The target is a response regulator receiver domain-containing protein from Rhizobiaceae.

Target sequence: MLVLIVDPEYLVALDGEQVLSDALECDVQIAMPRDYHAALETHRFDVVLIDVRVVQDDVADAAQRIAAAGANVVLSSLSHVNANGFAAWPGAPVVLKPFDDKTLIEAVKNAATNDRDVSSPPA

Starting nanobody, numbered sequentially along the chain: QVQLQESGGGLVQAGDSLRLSCAASGRIFTILPAGWFRQAPGKEREFVAGITYRGGRTHYADFVKGRFTISRDNVKNTVYLQMNSLKPEDTAVYYCAALIKSPGSKDLYEYYYWGQGTQVTVSS

Structure prediction before any mutation:
């Protein structure tokens, strides 16, 4: 499993990498916000863990890019107002920062097993 | 309140080594990931090296890989940057940064702290 972490704060991304690498058989790559488009083009990620501040200016574009790359999204947020979801991206799972080990691990595991192409065909 | 203090900077010649230290003081906190950043005059602050709080996973910017080594001593609450084979382009103010979590905090990282910086000057 290959996970991309995108966060404006490099040290936050390192915290996430440690939690995931310790608990899961996964490889983690880190991209800064200005570089994640290029990262999506160079590797096939299973999960993208991305801070809401990176995507908030154009959620539709971010969602399309991540889906086109074949990856599932987990959003991260410093703001507790997003605890039950990020309003601009309904249905995307959200984990709060600082990362709780169990919460982050489960969110990434669940995203890795979801099939974004499972949508039922039109009746 | 937590304070980060860098030390070990100075003026050296190209090819020399320096060891920077970053010590945390104040209330007892857990130091999570820590890192070194640098800023040359007229340039943006850039990442140099980072280290996780468990197991010592390390990351380096491409420009410093192979010459610098980040390490930490959790007993002393100190993070180090060993800089070997210094070049004039390494001249900058070097900043330590750390994420610090108070016990029981549910909010953001309680503190994302920066030191005041230590000057490293490498003459040709």
């Amino acid at each position: 499993m290959l996970v991309l972490i995108v966060d404006p704060e490099y040290l936050v991304a390192l915290d996430g990498e440690q939690v995931l690498s310790d608990a899961l058989e996964c490889d983690v790559q880190i991209a800064m916000p200005r570089d994640y488009h290029a990262a999506l083009e160079t590797h096939r990620f299973d999960v993208v863990l991305i801070d809401v501040r990176v995507v908030q200016d154009d959620v539709a574009d971010a969602a399309q890019r991540i889906a086109a790359a074949g990856a599932n999204v987990v959003l991260s947020s410093l703001s507790h107002v997003n605890a039950n979801g990020f309003a601009a991206w309904p249905g995307a799972p959200v984990v709060l920062k600082p990362f709780d080990d169990k919460t982050l691990i489960e969110a990434v595991k669940n995203a890795a097993t979801n099939d974004r192409d499972v949508s039922s065909p039109p009746a | 309140q937590v304070q980060l203090q860098e030390s070990g900077g100075g003026l050296v010649q190209a090819g020399d080594s320096l060891r920077l230290s970053c010590a945390a003081s104040g209330r007892i906190f857990t130091i999570l990931p820590a890192g070194w950043f640098r800023q040359a005059p007229g340039k943006e602050r850039e990442f140099v090296a980072g280290i996780t709080y468990r197991g010592g996973r390390t990351h380096y910017a491409d420009f410093v890989k192979g010459r610098f080594t980040i390490s930490r001593d959790n007993v002393k609450n100190t993070v180090y940057l060993q800089m070997n084979s210094l070049k004039p382009e390494d001249t900058a103010v070097y900043y330590c940064a750390a994420l610090i979590k108070s016990p029981g905090s549910k909010d953001l990282y309680e503190y994302y702290y920066w030191g005041q910086g230590t000057q490293v000057t490498v003459s040709s």

All structures and binding effects described here come from computation, not measurement.

## Round 1: Gly50Leu + Leu108Met

In the binder, Gly50 of CDR2 grazes target Leu14, and Leu108 of CDR3 rests on target Leu78. The variant is predicted to bind much more weakly than the starting design, which remains the incumbent. No reliable pose emerges. Position 50 may lack room for leucine, but the two substitutions cannot be judged separately.

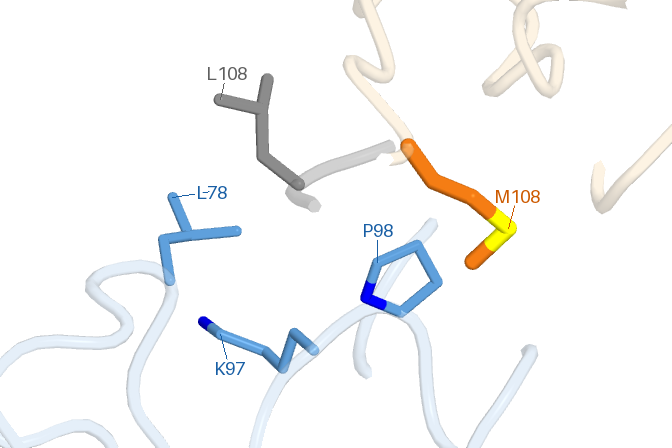
Leu108Met overlaid on the earlier pose, with the old side chain gray, the new one orange, and target Leu78, Lys97 and Pro98 blue. Throughout, dashed lines are the polar contacts of just the one model drawn; the text goes by what most predictions agree on, which may be fewer bonds.

## Round 2: Thr52Leu + Leu99Ser

Thr52 in CDR2 lies against target Leu14 and Gln18 and hydrogen-bonds to the latter, while Leu99 in CDR3 covers target Leu11 and Val12. Replacing both is predicted to be damaging. The variant cannot be placed with confidence. Losing the threonine hydroxyl or the leucine's hydrophobic bulk could each contribute.

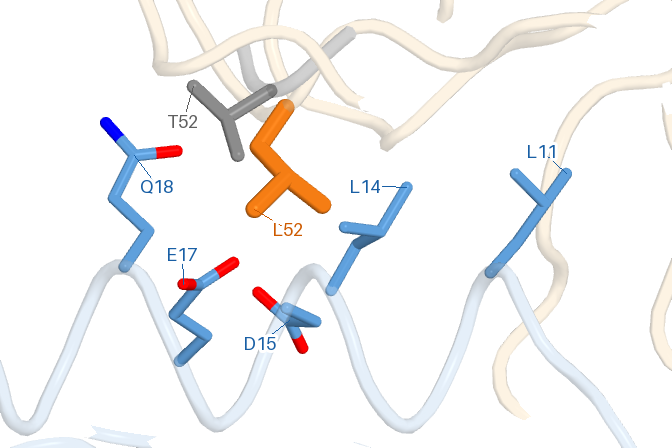
Thr52Leu overlaid on the earlier pose, near target Leu14 and Gln18.

## Round 3: Arg54Lys + Tyr109Val

Arg54 in CDR2 forms a salt bridge with target Asp22 and meets target Gln18 through packing and a backbone hydrogen bond. Tyr109 in CDR3 brushes target Pro98. This design is predicted to bind more tightly and becomes the incumbent. Neither new residue holds a lasting contact, so the contacts leave the gain unexplained.

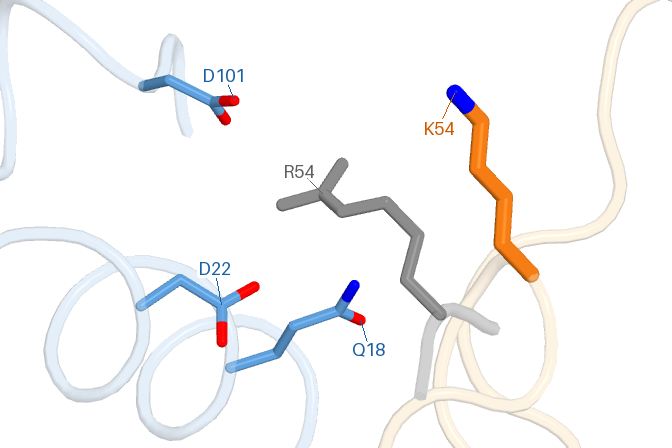
Arg54Lys with target Gln18, Asp22 and Asp101.

## Round 4: Pro33Arg

Pro33 in CDR1 sits against the target's helical residues Leu11, Leu14 and Asp15. Arginine here is predicted to be severely damaging, and no dependable pose results. Although its charge could complement Asp15, the long side chain probably does not fit this close, partly hydrophobic site.

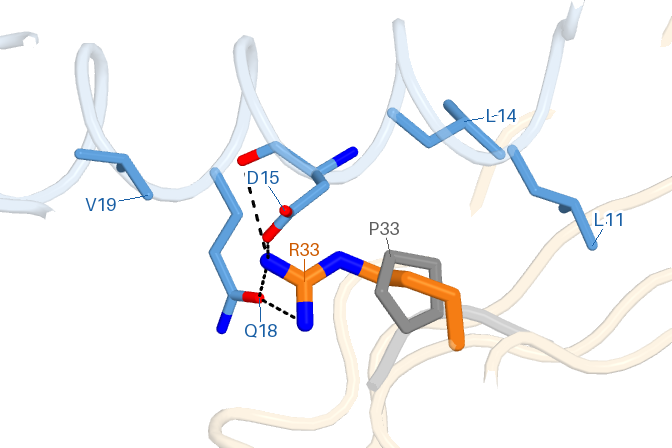
Pro33Arg with target Leu11, Leu14 and Asp15.

## Round 5: Pro33Ala

The same binder proline, against target Leu11, Leu14 and Asp15, becomes alanine. The substitution is predicted to be advantageous and is carried forward.

Ala33 only skims target Leu11. Binder Lys54 gains a salt bridge to target Asp101, and target Gln18 gains packing from binder Arg57 while losing a backbone hydrogen bond with binder Tyr53. A small residue may let CDR2 settle more favorably, consistent with the arginine result.

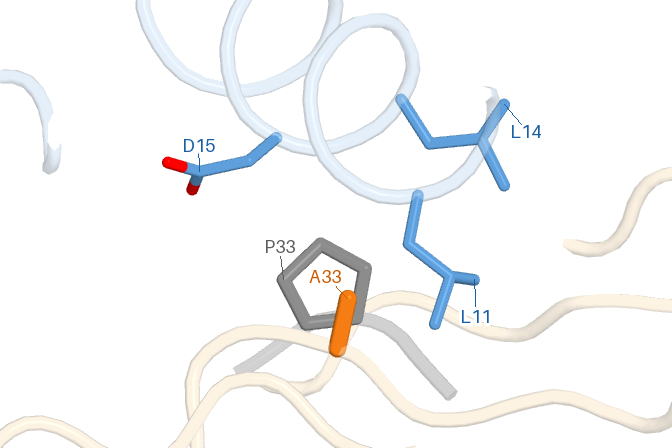
Pro33Ala with target Leu11, Leu14 and Asp15.

## Round 6: Tyr112Thr

Tyr112 in CDR3 leans on target Glu9 and Val12. With threonine, the binder is predicted to bind more weakly. Thr112 hydrogen-bonds to Glu9 but no longer covers Val12. Binder Leu108 loses target Leu78, Lys97 and Pro98, although binder Glu110 picks up Pro98. The ring may help hold CDR3 in position.

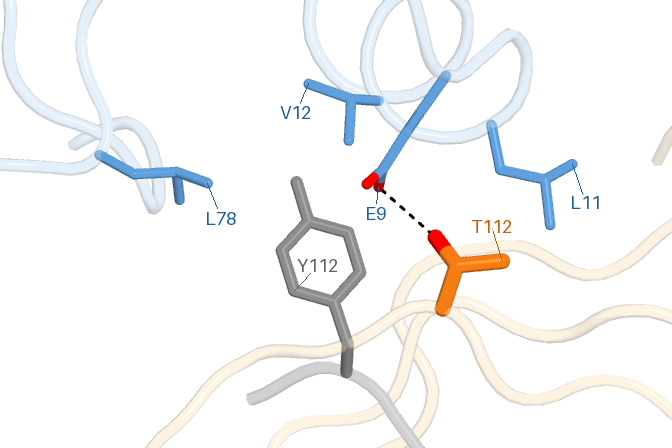
Tyr112Thr with target Glu9, Leu11, Val12 and Leu78.

## Round 7: Gly50Tyr + His59Phe

Binder Gly50 lightly touches target Leu11 and Leu14, while His59 in CDR2 rests on Leu14 and hydrogen-bonds to target Glu17. The pair is predicted to be highly damaging, leaving no trustworthy pose. Tyrosine may crowd the helix, and phenylalanine cannot supply the hydrogen bond, so either could be responsible.

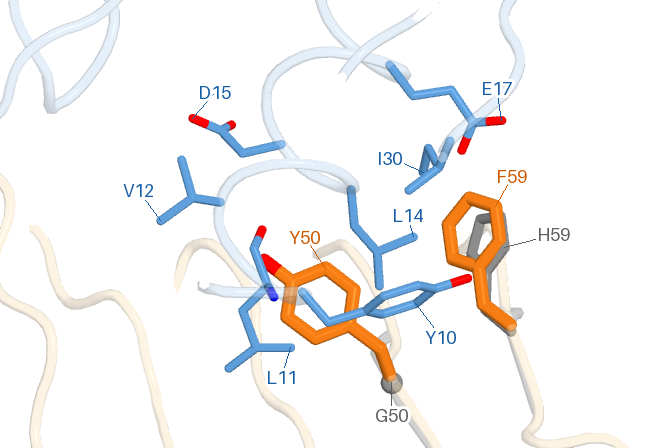
Gly50Tyr + His59Phe overlaid on the earlier pose, near target Leu11, Leu14 and Glu17.

## Round 8: Ala34Met + Lys54Tyr

Ala34 in CDR1 just reaches target Leu11. Binder Lys54 lies along target Gln18 and pairs with target Asp101. The variant is predicted to bind far more weakly.

Met34 still only grazes Leu11, and Tyr54 moves onto target Pro98. Binder Phe37 loses target Leu11, and binder Leu108 loses target Leu78 and Lys97. The missing salt bridge and the added bulk at 34 are both plausible causes.

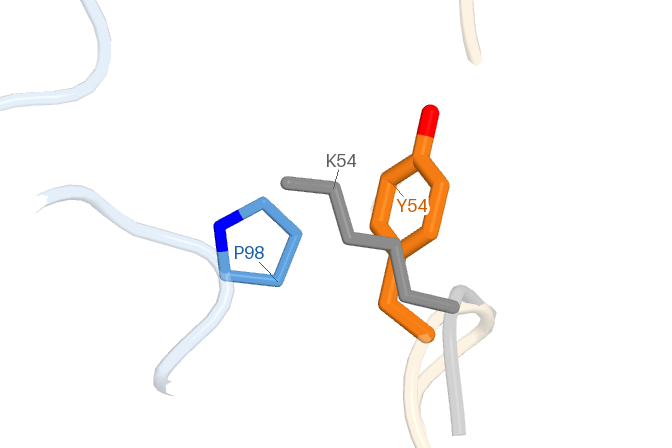
Lys54Tyr beside target Pro98, with the old binder overlaid on the new pose.

## Round 9: Ala98Ile + Leu108Glu + Tyr111Arg

In CDR3, Ala98 brushes target Leu11, Leu108 covers target Leu78, Lys97 and Pro98, and Tyr111 also meets Pro98. Together the substitutions are predicted to be advantageous, and all three enter the incumbent.

Ile98 and Glu108 only skim Leu11 and Pro98 respectively, and Arg111 has no stable partner. However, binder Lys101 now meets target Pro98, and binder Glu110 meets target Leu78 and Pro98. The benefit may come from rearranging the loop, with no single substitution isolated.

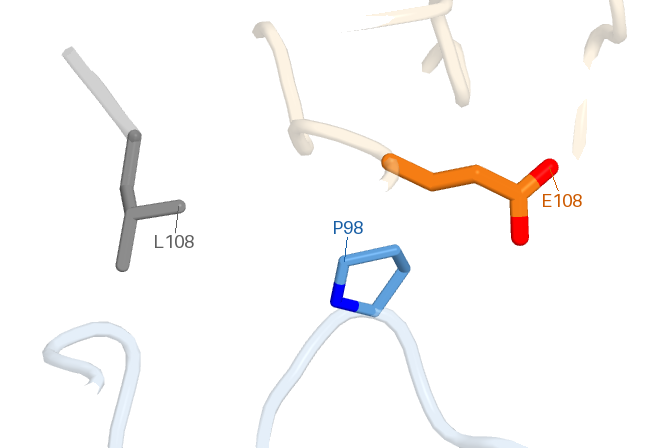
Leu108Glu beside target Pro98, with the old binder overlaid on the new pose.

## Round 10: Gly50Tyr + Glu110Ile

Binder Gly50 is at the edge of contact with target Leu14, and binder Glu110 lies across target Leu78 and Pro98. This design is predicted to bind much more weakly, and its pose is uncertain. Crowding at 50 would fit rounds 1 and 7, but the change at 110 could also account for it.

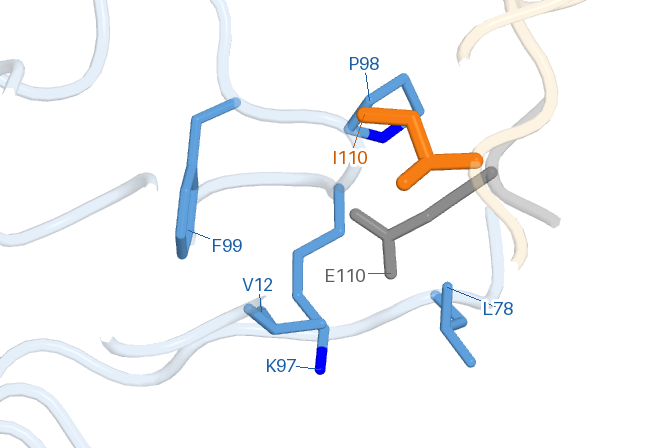
Glu110Ile overlaid on the earlier pose, near target Leu78, Lys97 and Pro98.

## Round 11: Glu110Val

Binder Glu110, against target Leu78 and Pro98, now changes alone. Valine is predicted to be severely damaging. It keeps Pro98 but loses Leu78, and the salt bridge from binder Arg57 to target Asp22 disappears. A short, branched side chain probably lacks glutamate's reach, which may apply to isoleucine too.

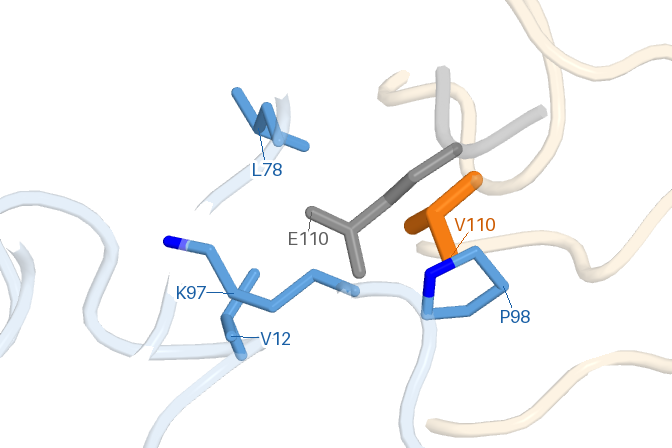
Glu110Val with target Val12, Leu78, Lys97 and Pro98.

## Round 12: Tyr53Glu + Lys54His + Gly56Asn

In CDR2, Tyr53 grazes target Gln18, Gly56 makes a backbone hydrogen bond to it, and Lys54 forms salt bridges with target Asp15 and Asp101. The combination is predicted to be damaging.

The pose shifts. His54 and the Glu53 backbone hydrogen-bond to Gln18, which Asn56 only brushes. Binder Leu99 gains target Asp15, but framework Phe37 loses target Tyr10 and Leu11, and framework Phe47 loses target Leu14. Making CDR2 more negative probably suits this acidic surface poorly.

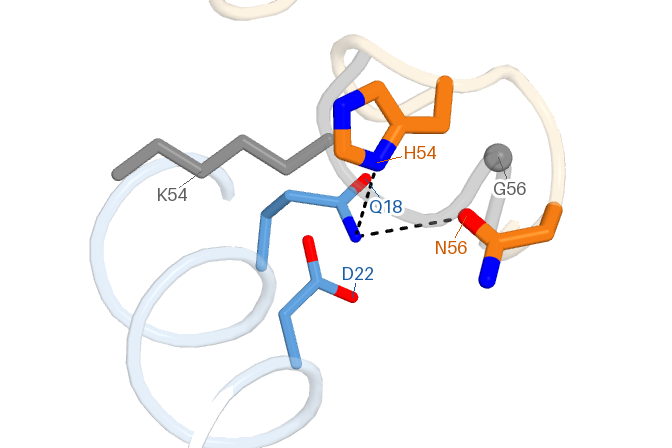
Lys54His + Gly56Asn near target Gln18 and Asp22, with the old binder overlaid on the new pose.

## Round 13: Tyr112His

Binder Tyr112 contacts target Glu9 and Val12. Histidine is predicted to be tolerated, with binding about unchanged, and the incumbent keeps tyrosine. His112 rests on Glu9, while binder Lys54 gains packing and a backbone hydrogen bond with target Gln18. Set beside threonine, this suggests that a flat ring is what matters.

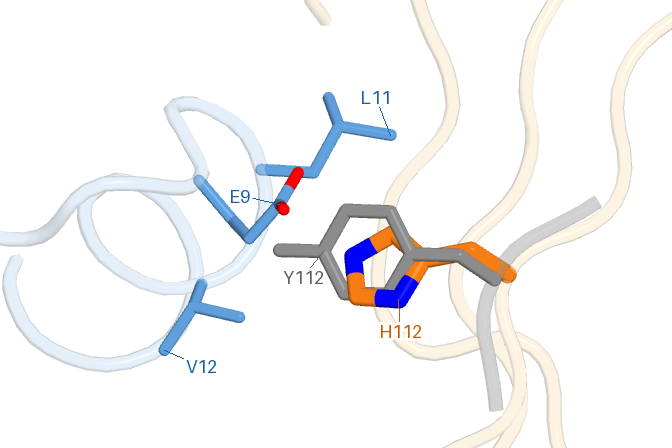
Tyr112His with target Glu9, Leu11 and Val12.

## Round 14: Leu32Tyr + Lys54Arg

Leu32 in CDR1 touches target Asp15, and binder Lys54 pairs with target Asp15 and Asp101. With both replaced, the nanobody is predicted to bind more weakly. Arg54 keeps both salt bridges and adds a hydrogen bond to the backbone of target Phe99, while Tyr32 turns to target Pro98. Lost charge pairing is therefore no explanation. The altered packing at 32 may be, though arginine is not ruled out.

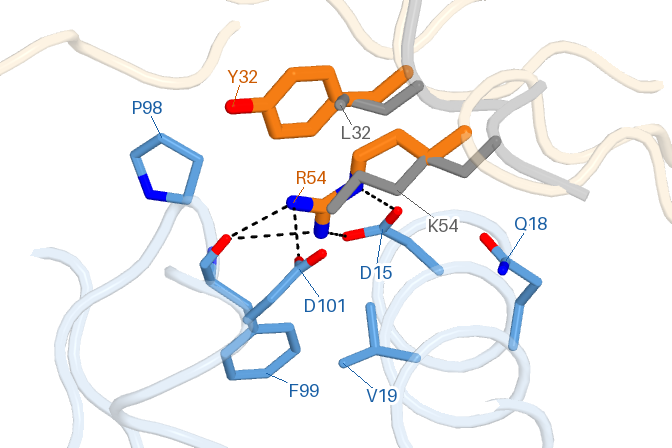
Leu32Tyr + Lys54Arg with target Asp15, Pro98, Phe99 and Asp101.

## Round 15: Asp107Pro

Asp107 in CDR3 sits against target His80 and hydrogen-bonds to it. Proline is predicted to be damaging. It retains the packing without the hydrogen bond, so the cost may be an uncompensated loss of that bond or a constrained loop backbone.

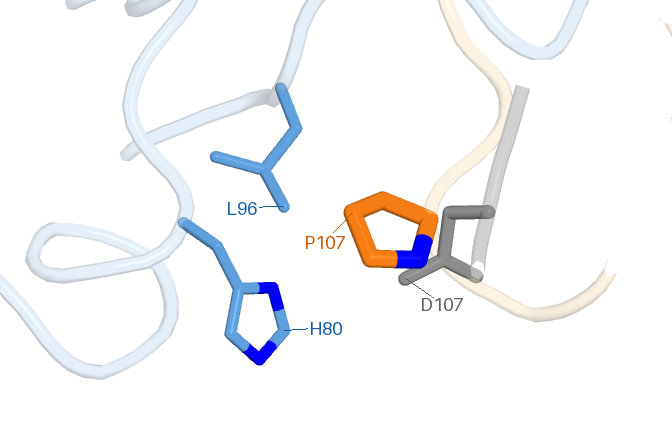
Asp107Pro with target His80 and Leu96.

## Round 16: His59Asn + Lys101Leu

Binder His59 lies against target Leu14 and Glu17, hydrogen-bonding to the latter, and binder Lys101 meets target Pro98. The variant is predicted to bind far more weakly.

Asn59 keeps Leu14 and the hydrogen bond, and Leu101 keeps Pro98. However, binder Phe37 and Tyr112 lose target Leu11 and Val12 respectively, and binder Glu110 approaches target Asp15. Looser packing and charge repulsion probably outweigh a new backbone hydrogen bond between binder Arg57 and target Gln18.

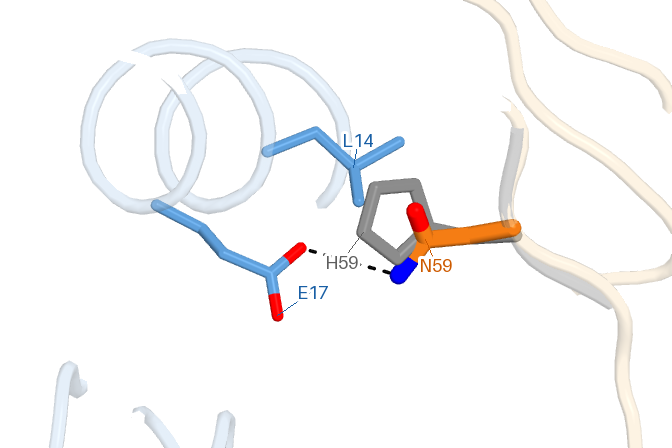
His59Asn with target Leu14 and Glu17.

## Round 17: Asp107Tyr

Binder Asp107, which touches and hydrogen-bonds to target His80, becomes tyrosine. The design is predicted to bind more tightly and replaces the incumbent. Tyr107 loses the hydrogen bond but spans target His80 and Leu96. Its broad ring probably supplies compensating packing that proline cannot.

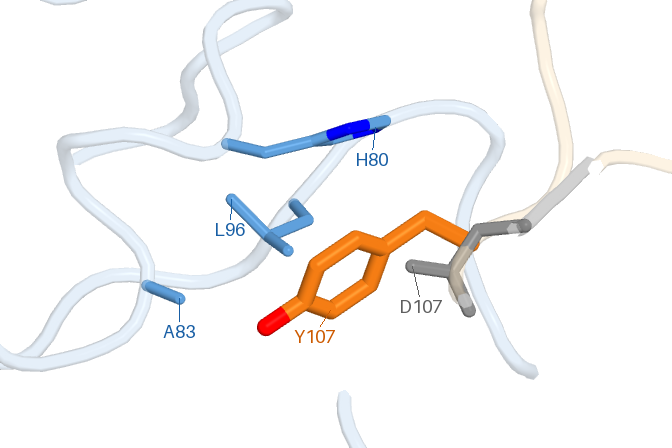
Asp107Tyr with target His80, Ala83 and Leu96.

## The resulting design

The best design overall carries Pro33Ala + Arg54Lys + Ala98Ile + Asp107Tyr + Leu108Glu + Tyr109Val + Tyr111Arg. It is predicted to bind much more tightly than the start, with a confidently modelled interface.

Final sequence: QVQLQESGGGLVQAGDSLRLSCAASGRIFTILAAGWFRQAPGKEREFVAGITYKGGRTHYADFVKGRFTISRDNVKNTVYLQMNSLKPEDTAVYYCAILIKSPGSKYEVERYYWGQGTQVTVSS

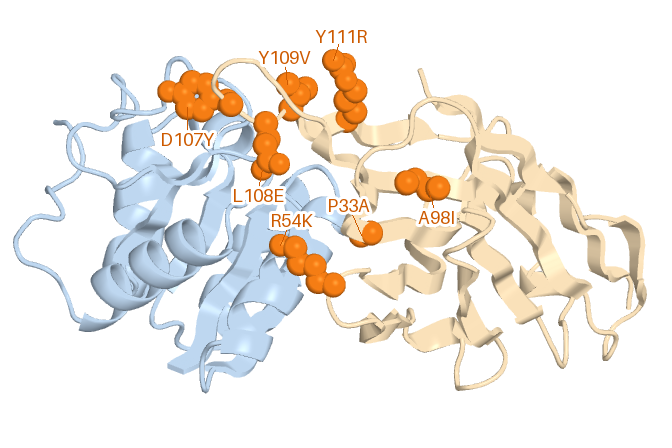
The final complex, with the target pale blue, the binder pale orange, and side chains that differ from the start as orange spheres.

## What this target wants

The predictions favor hydrophobic cover over target Tyr10, Leu11, Val12 and Leu14, supplied by binder Phe37, Phe47, Leu99 and a ring at 112, either tyrosine or histidine. Nearby binder residues do best when small: alanine at 33 and probably glycine at 50, although 50 is never changed alone.

Along the polar edge, the modelled interface uses hydrogen bonds from binder Thr52 and His59 to target Gln18 and Glu17, and salt bridges from binder Lys54 and Arg57 to target Asp101 and Asp22, respectively. CDR3 appears to need reach, with an aromatic at 107 for target His80 and Leu96, and the long glutamate at 110 for target Leu78, Lys97 and Pro98.

In the binder, the predictions argue against arginine at 33, proline at 107, valine at 110 and threonine at 112. Less certainly, since the evidence comes from combined substitutions, they also disfavor bulk at 50 and loss of the positive charge at 54.